The target is the chaperone protein PapD from Yokenella regensburgei, possibly a single domain of it.

Target sequence: MKLRGQVISAALGGALWLLGPTADATVTPDRTRVIFDAGQPSLSLTVINDDPTSPALAQAWLENEKGARTGLPLAVVPPVQRLEAGARSLVRITALPTASTLPADRESLFYFNLRGIPPRADKPNVLQLAVQTRVKLFWTDPAPVDDPAL

Starting minibinder: DEELKTTIYLPGGMRIEITVDDDFVIIKLNDGTVFKIPLSDLKLDDDDTIKIIISIEDTDVIITLFIANSYEDD

Predicted complex (target, then binder):
Amino acid sequence: MKLRGQVISAALGGALWLLGPTADATVTPDRTRVIFDAGQPSLSLTVINDDPTSPALAQAWLENEKGARTGLPLAVVPPVQRLEAGARSLVRITALPTASTLPADRESLFYFNLRGIPPRADKPNVLQLAVQTRVKLFWTDPAPVDDPAL
Amino acid sequence: DEELKTTIYLPGGMRIEITVDDDFVIIKLNDGTVFKIPLSDLKLDDDDTIKIIISIEDTDVIITLFIANSYEDD
């Protein structure tokens, strides 16, 4: 378990005089690792806005192991959606044609990212918090591919 | 109440509680682990945000603190 962060002498002090959290933009996925079965064209996962009172935007995207967001053999749909307070919705991860070039004899590692963006504050100088969950996505062939007898 | 407090619920019963007060960012995990980070130690990114990364097995949780771009509207 690691804690990492950049350390900055923050300008937050003066802006923090306003009271209280106004929104919990906590959009989270239904799993802490994603297994994409190579034999399937897509997979769906549930995303949840746990805030009982506030809506949020849910942003979803993929990265390869090196952090690149383009040229991937997988796509996520939708990349952005609004979730009402307490709402659940789906994100679909779809294999693109280039996924056929991924190795069949070992896993490939990607990352699924989900970020909740809180609504714009209606008071000035309110400190807000956004949470991003970055989850390992394994492209796997978990069963041996039987040679088709046909 | 002069604190920003939120709780993140992850599958598998993992919970992350985050409190931001005048002096600290306090992060509590459900196993009793506590990180207490002085605000004076935090550095703004190029976009005027503070980012904290918590890594747990196959998941990174990235917490971004920012000041809402709200004008005073009387």

All structures here are computed, and every gain, loss or unchanged result is a prediction rather than a measurement.

## Step 1: positions 54, 65 and 67

The binder takes three mutations: I to V at position 54, L to Y at position 65 and I to Y at position 67. The result is a poorer predicted binder, so the starting design remains the baseline. Y65 adds target L127 to its contact with L129, but Y67 loses target L12 and A15, and V54 gives up a marginal contact. The binder shifts and comes away from target M1 and L3. The tyrosines may fit this greasy surface poorly, though no single mutation can be blamed.

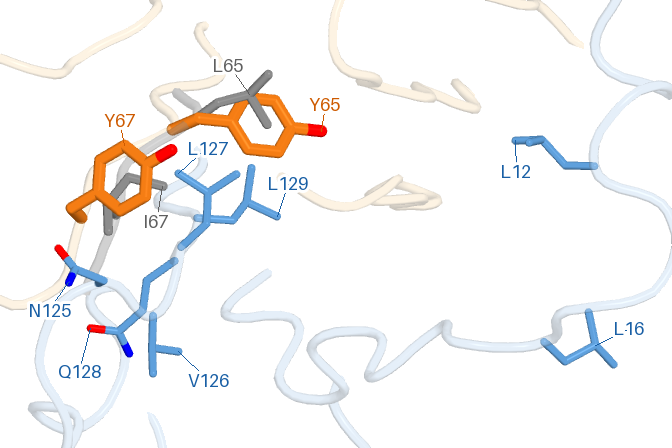
L to Y at position 65 and I to Y at position 67 near target L12, L127 and L129, with old side chains gray, new ones orange and target residues blue. Here and below, any dashes link polar atoms that lie close in one sampled model; a bond that most other predictions lack is treated as absent in the text.

## Step 2: position 10

L to Y at position 10, in the binder's first strand, brings a predicted gain and becomes the baseline. Leucine only grazes target T28 and T133. Tyrosine lies against T28, P29, T32 and T133 and hydrogen-bonds to T133, while the binder repositions and sheds a few contacts elsewhere. A ring tipped with a hydroxyl probably suits this threonine-rich patch, which offers both carbon surface and polar partners.

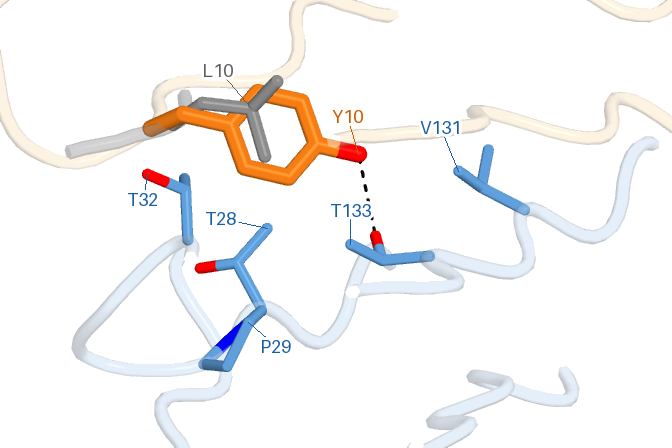
L to Y at position 10 among target T28, P29, T32 and T133, with the old binder overlaid on the new pose.

## Step 3: positions 60, 68 and 70

D to V at position 60, A to S at position 68 and S to P at position 70 together make a better predicted binder, and all three are carried forward. In the binder's sixth strand, V60 loses the salt bridge to target R134 but keeps the backbone pairing. S68 adds hydrogen bonds to target Q128 and the backbones of A121 and N125. In the following loop, P70 gains contact with target D122 and K123, and binder N69 now engages P124 and N125. Better anchoring of the strand's end may explain the gain, but the credit belongs to the set.

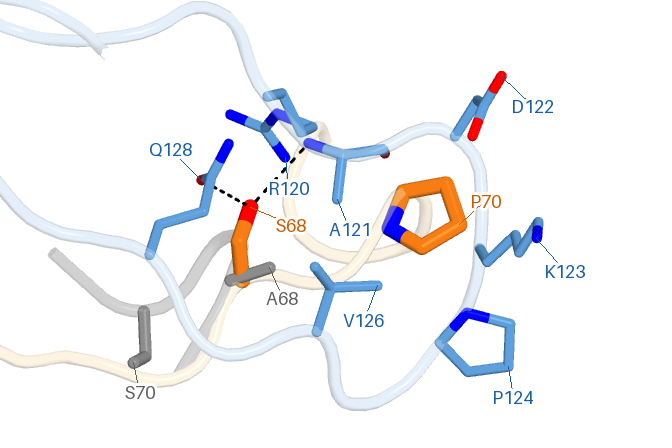
A to S at position 68 and S to P at position 70 beside target A121, D122, K123 and Q128.

## Step 4: positions 10, 18 and 69

Combining Y to I at position 10, I to L at position 18 and N to S at position 69 causes a large predicted loss, and the baseline stands. I10 merely brushes target T28, with no bond to T133. L18 loosens against target L129, and S69 loses P124 and the hydrogen bond to N125. All three sites weaken as the binder moves, so their shares cannot be separated.

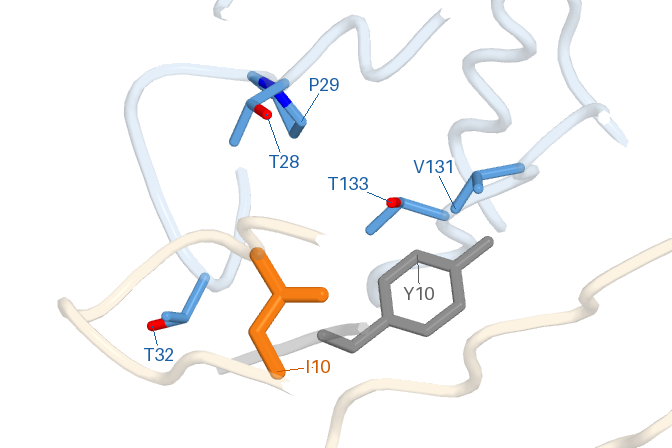
Y to I at position 10 near target T28, P29, T32 and T133.

## Step 5: positions 2, 11 and 72

With E to I at position 2, P to R at position 11 and E to H at position 72, the design is a poorer predicted binder and is dropped. Position 2 stays off the target, and H72 gains a backbone hydrogen bond to target R120. R11 keeps target D30 but loses R31 and brings a positive charge close to R88. Repulsion there is a plausible, unisolated cause.

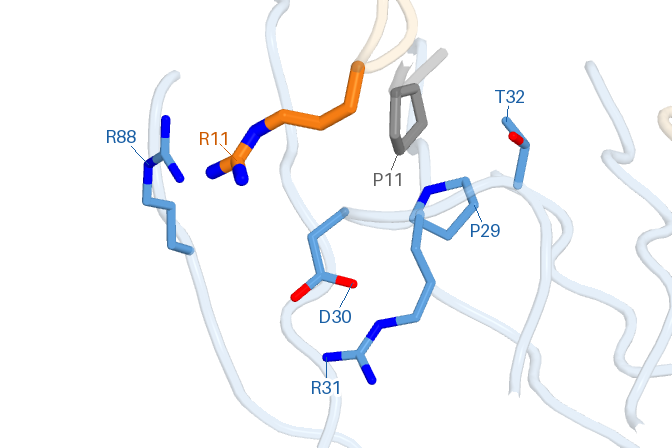
P to R at position 11 near target D30, R31 and R88.

## Step 6: position 1

D to S at position 1 leaves predicted binding about the same, and the baseline is retained. The pose moves, but neither residue at this loose end has a lasting target contact.

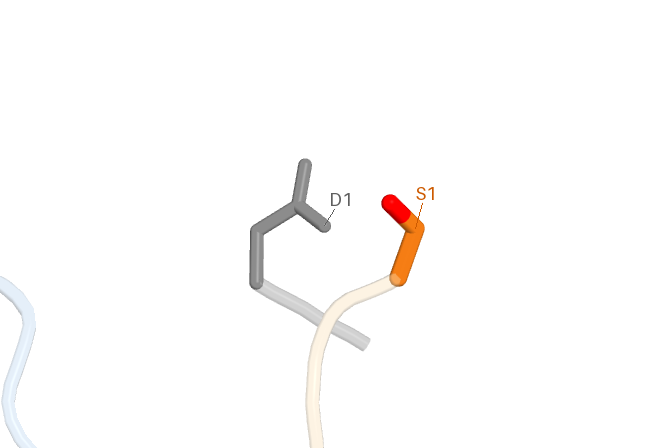
D to S at position 1, with the old binder overlaid on the new pose and no target residue near enough to show.

## Step 7: positions 5, 66 and 73

K to L at position 5, F to W at position 66 and D to N at position 73 yield no clear predicted change and are not kept. L5 newly touches target T22, L127 and L129, while W66 adds A130 and another hydrogen bond to Q128. However, binder L4 loses target L127 through L129, and N73 forfeits the salt bridge to target R120. These trades may cancel.

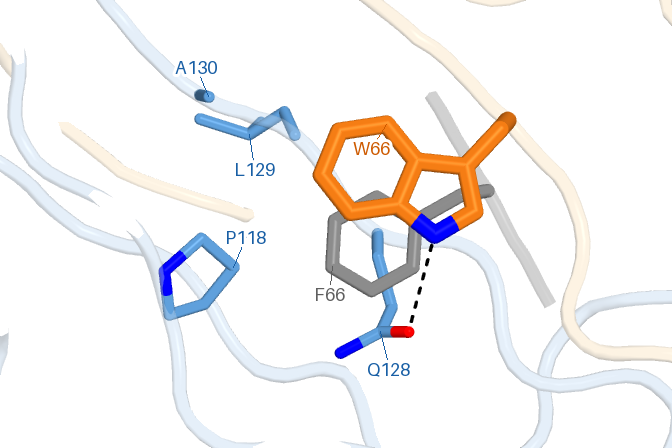
F to W at position 66 against target P118, Q128, L129 and A130, with the old binder overlaid on the new pose.

## Step 8: position 10

Y to F at position 10 makes a much poorer predicted binder, so tyrosine stays. Phenylalanine still touches target T133 but loses the hydrogen bond, along with T28, P29 and T32, as the pose shifts. Only the hydroxyl is removed, which suggests that it holds the ring in place.

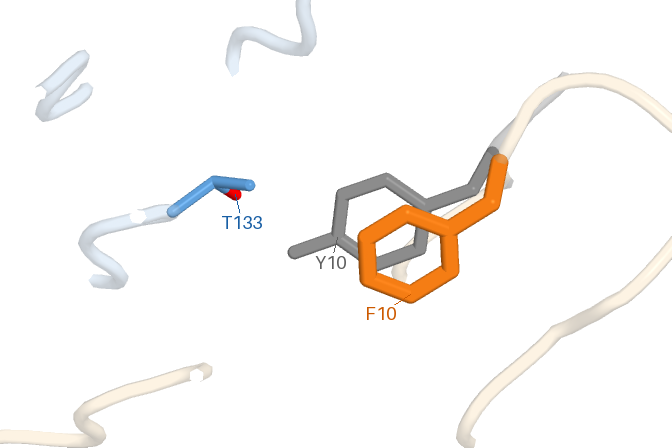
Y to F at position 10 beside target T133, with the old binder overlaid on the new pose.

## Step 9: positions 1, 9 and 68

Predicted binding holds roughly level after D to S at position 1, Y to W at position 9 and S to N at position 68, and the baseline is unchanged. S1 remains free, and W9 skims target T28 and D50 as tyrosine does. N68 loses all of serine's steady contacts, and binder N69 lets go too. New contacts from binder Y71 to target R115 and I117 may compensate, so the S68 network appears replaceable.

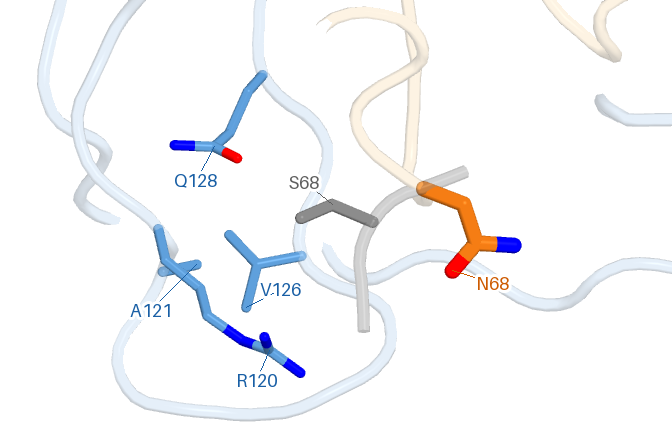
S to N at position 68 near target A121, V126 and Q128.

## Step 10: positions 4, 66 and 68

A large predicted loss follows L to G at position 4, F to Y at position 66 and S to A at position 68, and none is adopted. Glycine has no side chain to cover target L127, Q128 and L129. Y66 keeps target Q128 but loses P118 and L129, and A68 makes no stable contact. Thinner hydrophobic packing may contribute, although the mutations are not separated.

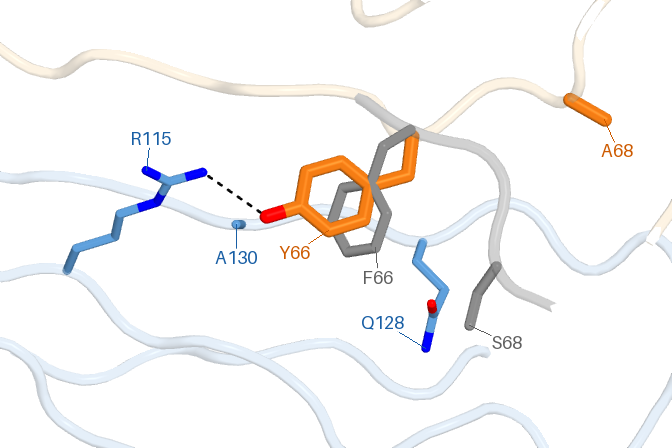
F to Y at position 66 and S to A at position 68 near target R115, Q128 and A130, with the old binder overlaid on the new pose.

## Step 11: position 10

Y to K at position 10 gives a far poorer predicted binder and is discarded. Of tyrosine's partners, only a faint touch on target T28 survives, and binder I18 slips off target L129. A flexible, charged chain apparently cannot replace the ring and its hydroxyl.

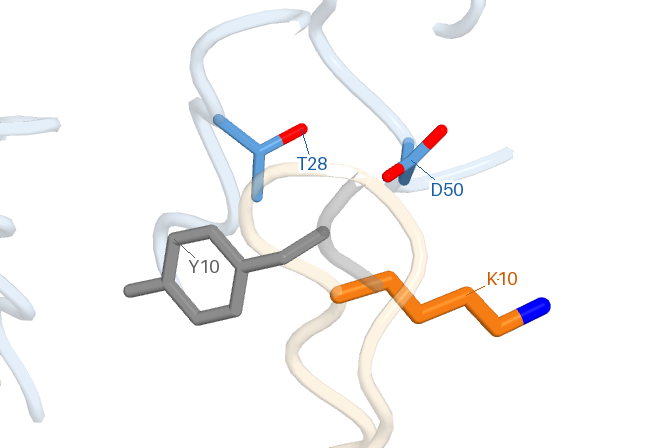
Y to K at position 10 near target T28 and D50, with the old binder overlaid on the new pose.

## Step 12: position 9

Y to M at position 9 is about neutral in the prediction, leaving the baseline in place. Both side chains only graze target T28 and D50, which probably explains the tolerance.

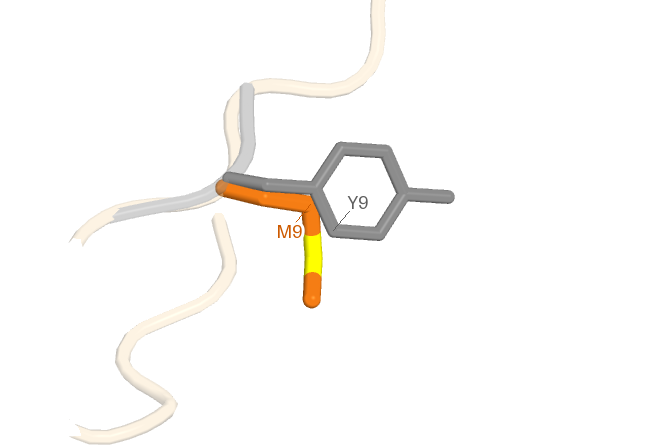
Y to M at position 9, with the old binder overlaid on the new pose and no target residue near enough to show.

## Step 13: position 72

E to D at position 72 makes little predicted difference and is not carried forward. This tail residue keeps its negative charge and its marginal contact with target R120.

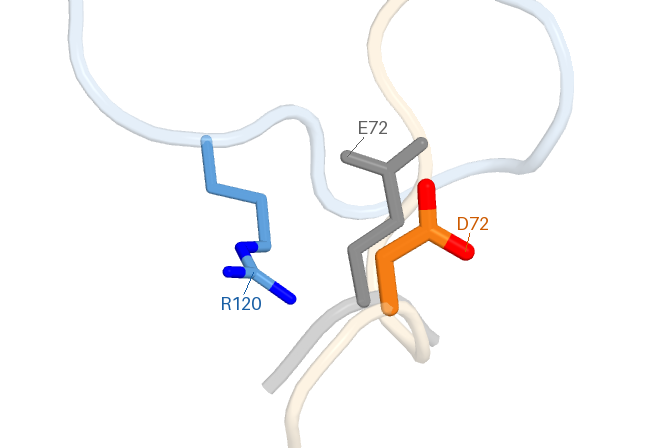
E to D at position 72 near target R120, with the old binder overlaid on the new pose.

## Step 14: position 4

After L to I at position 4, predicted binding is essentially unchanged, and the baseline keeps leucine. Both residues rest on target L127, Q128 and L129, so either hydrophobic shape seems to serve.

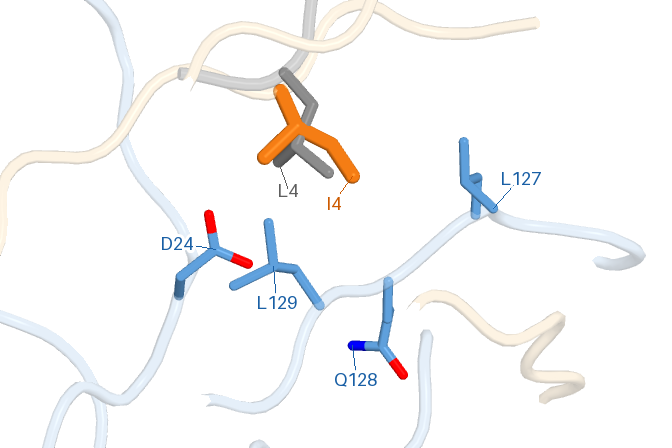
L to I at position 4 against target L127, Q128 and L129.

## Step 15: position 65

L to S at position 65 produces a large predicted loss and is set aside. Leucine packs against target L129, whereas the small, polar serine scarcely reaches L127 through L129. The binder moves, and its N69 and P70 lose contacts with target N125 and D122. Leucine likely helps seat the sixth strand.

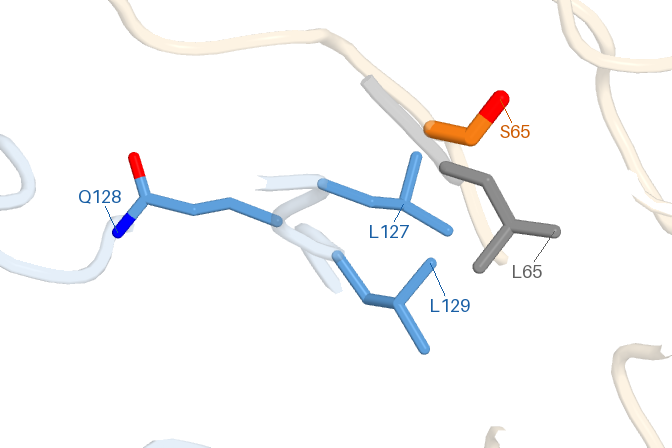
L to S at position 65 beside target L127, Q128 and L129.

## Step 16: positions 5, 18 and 66

K to Y at position 5, I to K at position 18 and F to Y at position 66 add up to a much poorer predicted binder, so the baseline holds. Y5 stays clear of the target. K18 gains a hydrogen bond to target T22 and a salt bridge to D24, but puts a charge beside hydrophobic L129. Y66 adds a hydrogen bond to target Q128 yet again loses P118 and L129, and binder L4 detaches. The new polar bonds seem not to repay the lost packing.

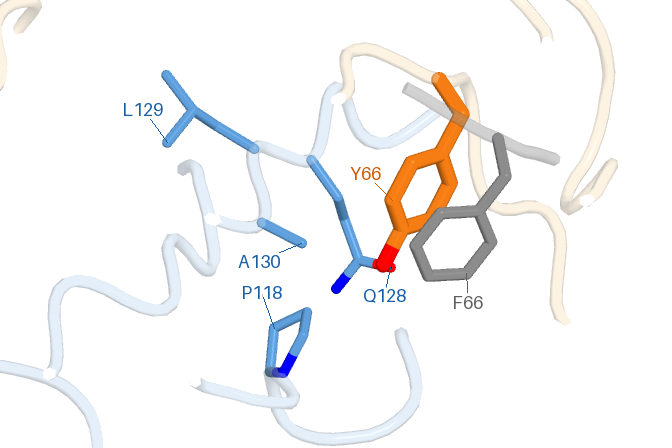
F to Y at position 66 near target P118, Q128, L129 and A130.

## What the target wants

The best predicted binder is the step 3 design, carrying Y10, V60, S68 and P70.

Final sequence: DEELKTTIYYPGGMRIEITVDDDFVIIKLNDGTVFKIPLSDLKLDDDDTIKIIISIEDTVVIITLFISNPYEDD

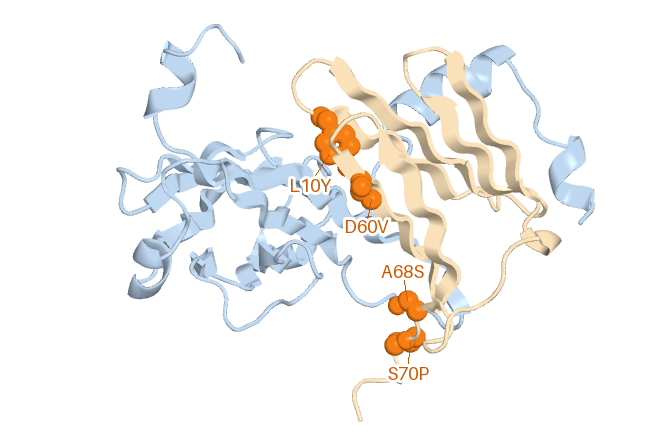
The final complex, with the target pale blue, the binder pale orange and side chains that differ from the start as orange spheres.

The predictions favor a binder strand, positions 60 to 68, that pairs its backbone with target N125 through R134. Hydrophobic binder side chains at 4, 8, 18, 20, 63, 65 and 67 cover target L127, L129 and V131. The clearest preferences are tyrosine at 10, apparently for both ring and hydroxyl, and leucine over serine at 65. Position 4 accepts leucine or isoleucine.

At the edges, binder D58 pairs with target R33 and K136, and D73 with R120. Binder S68, N69 and P70 hold the target's A121 to N125 stretch, though their individual worth is unresolved. Positions 1, 9 and 72 tolerate the substitutions tried singly.

The predictions argue against phenylalanine or lysine at 10 and serine at 65. Glycine at 4, arginine at 11, lysine at 18 and tyrosine at 65, 66 or 67 also warrant caution, but each appears only within losing combinations.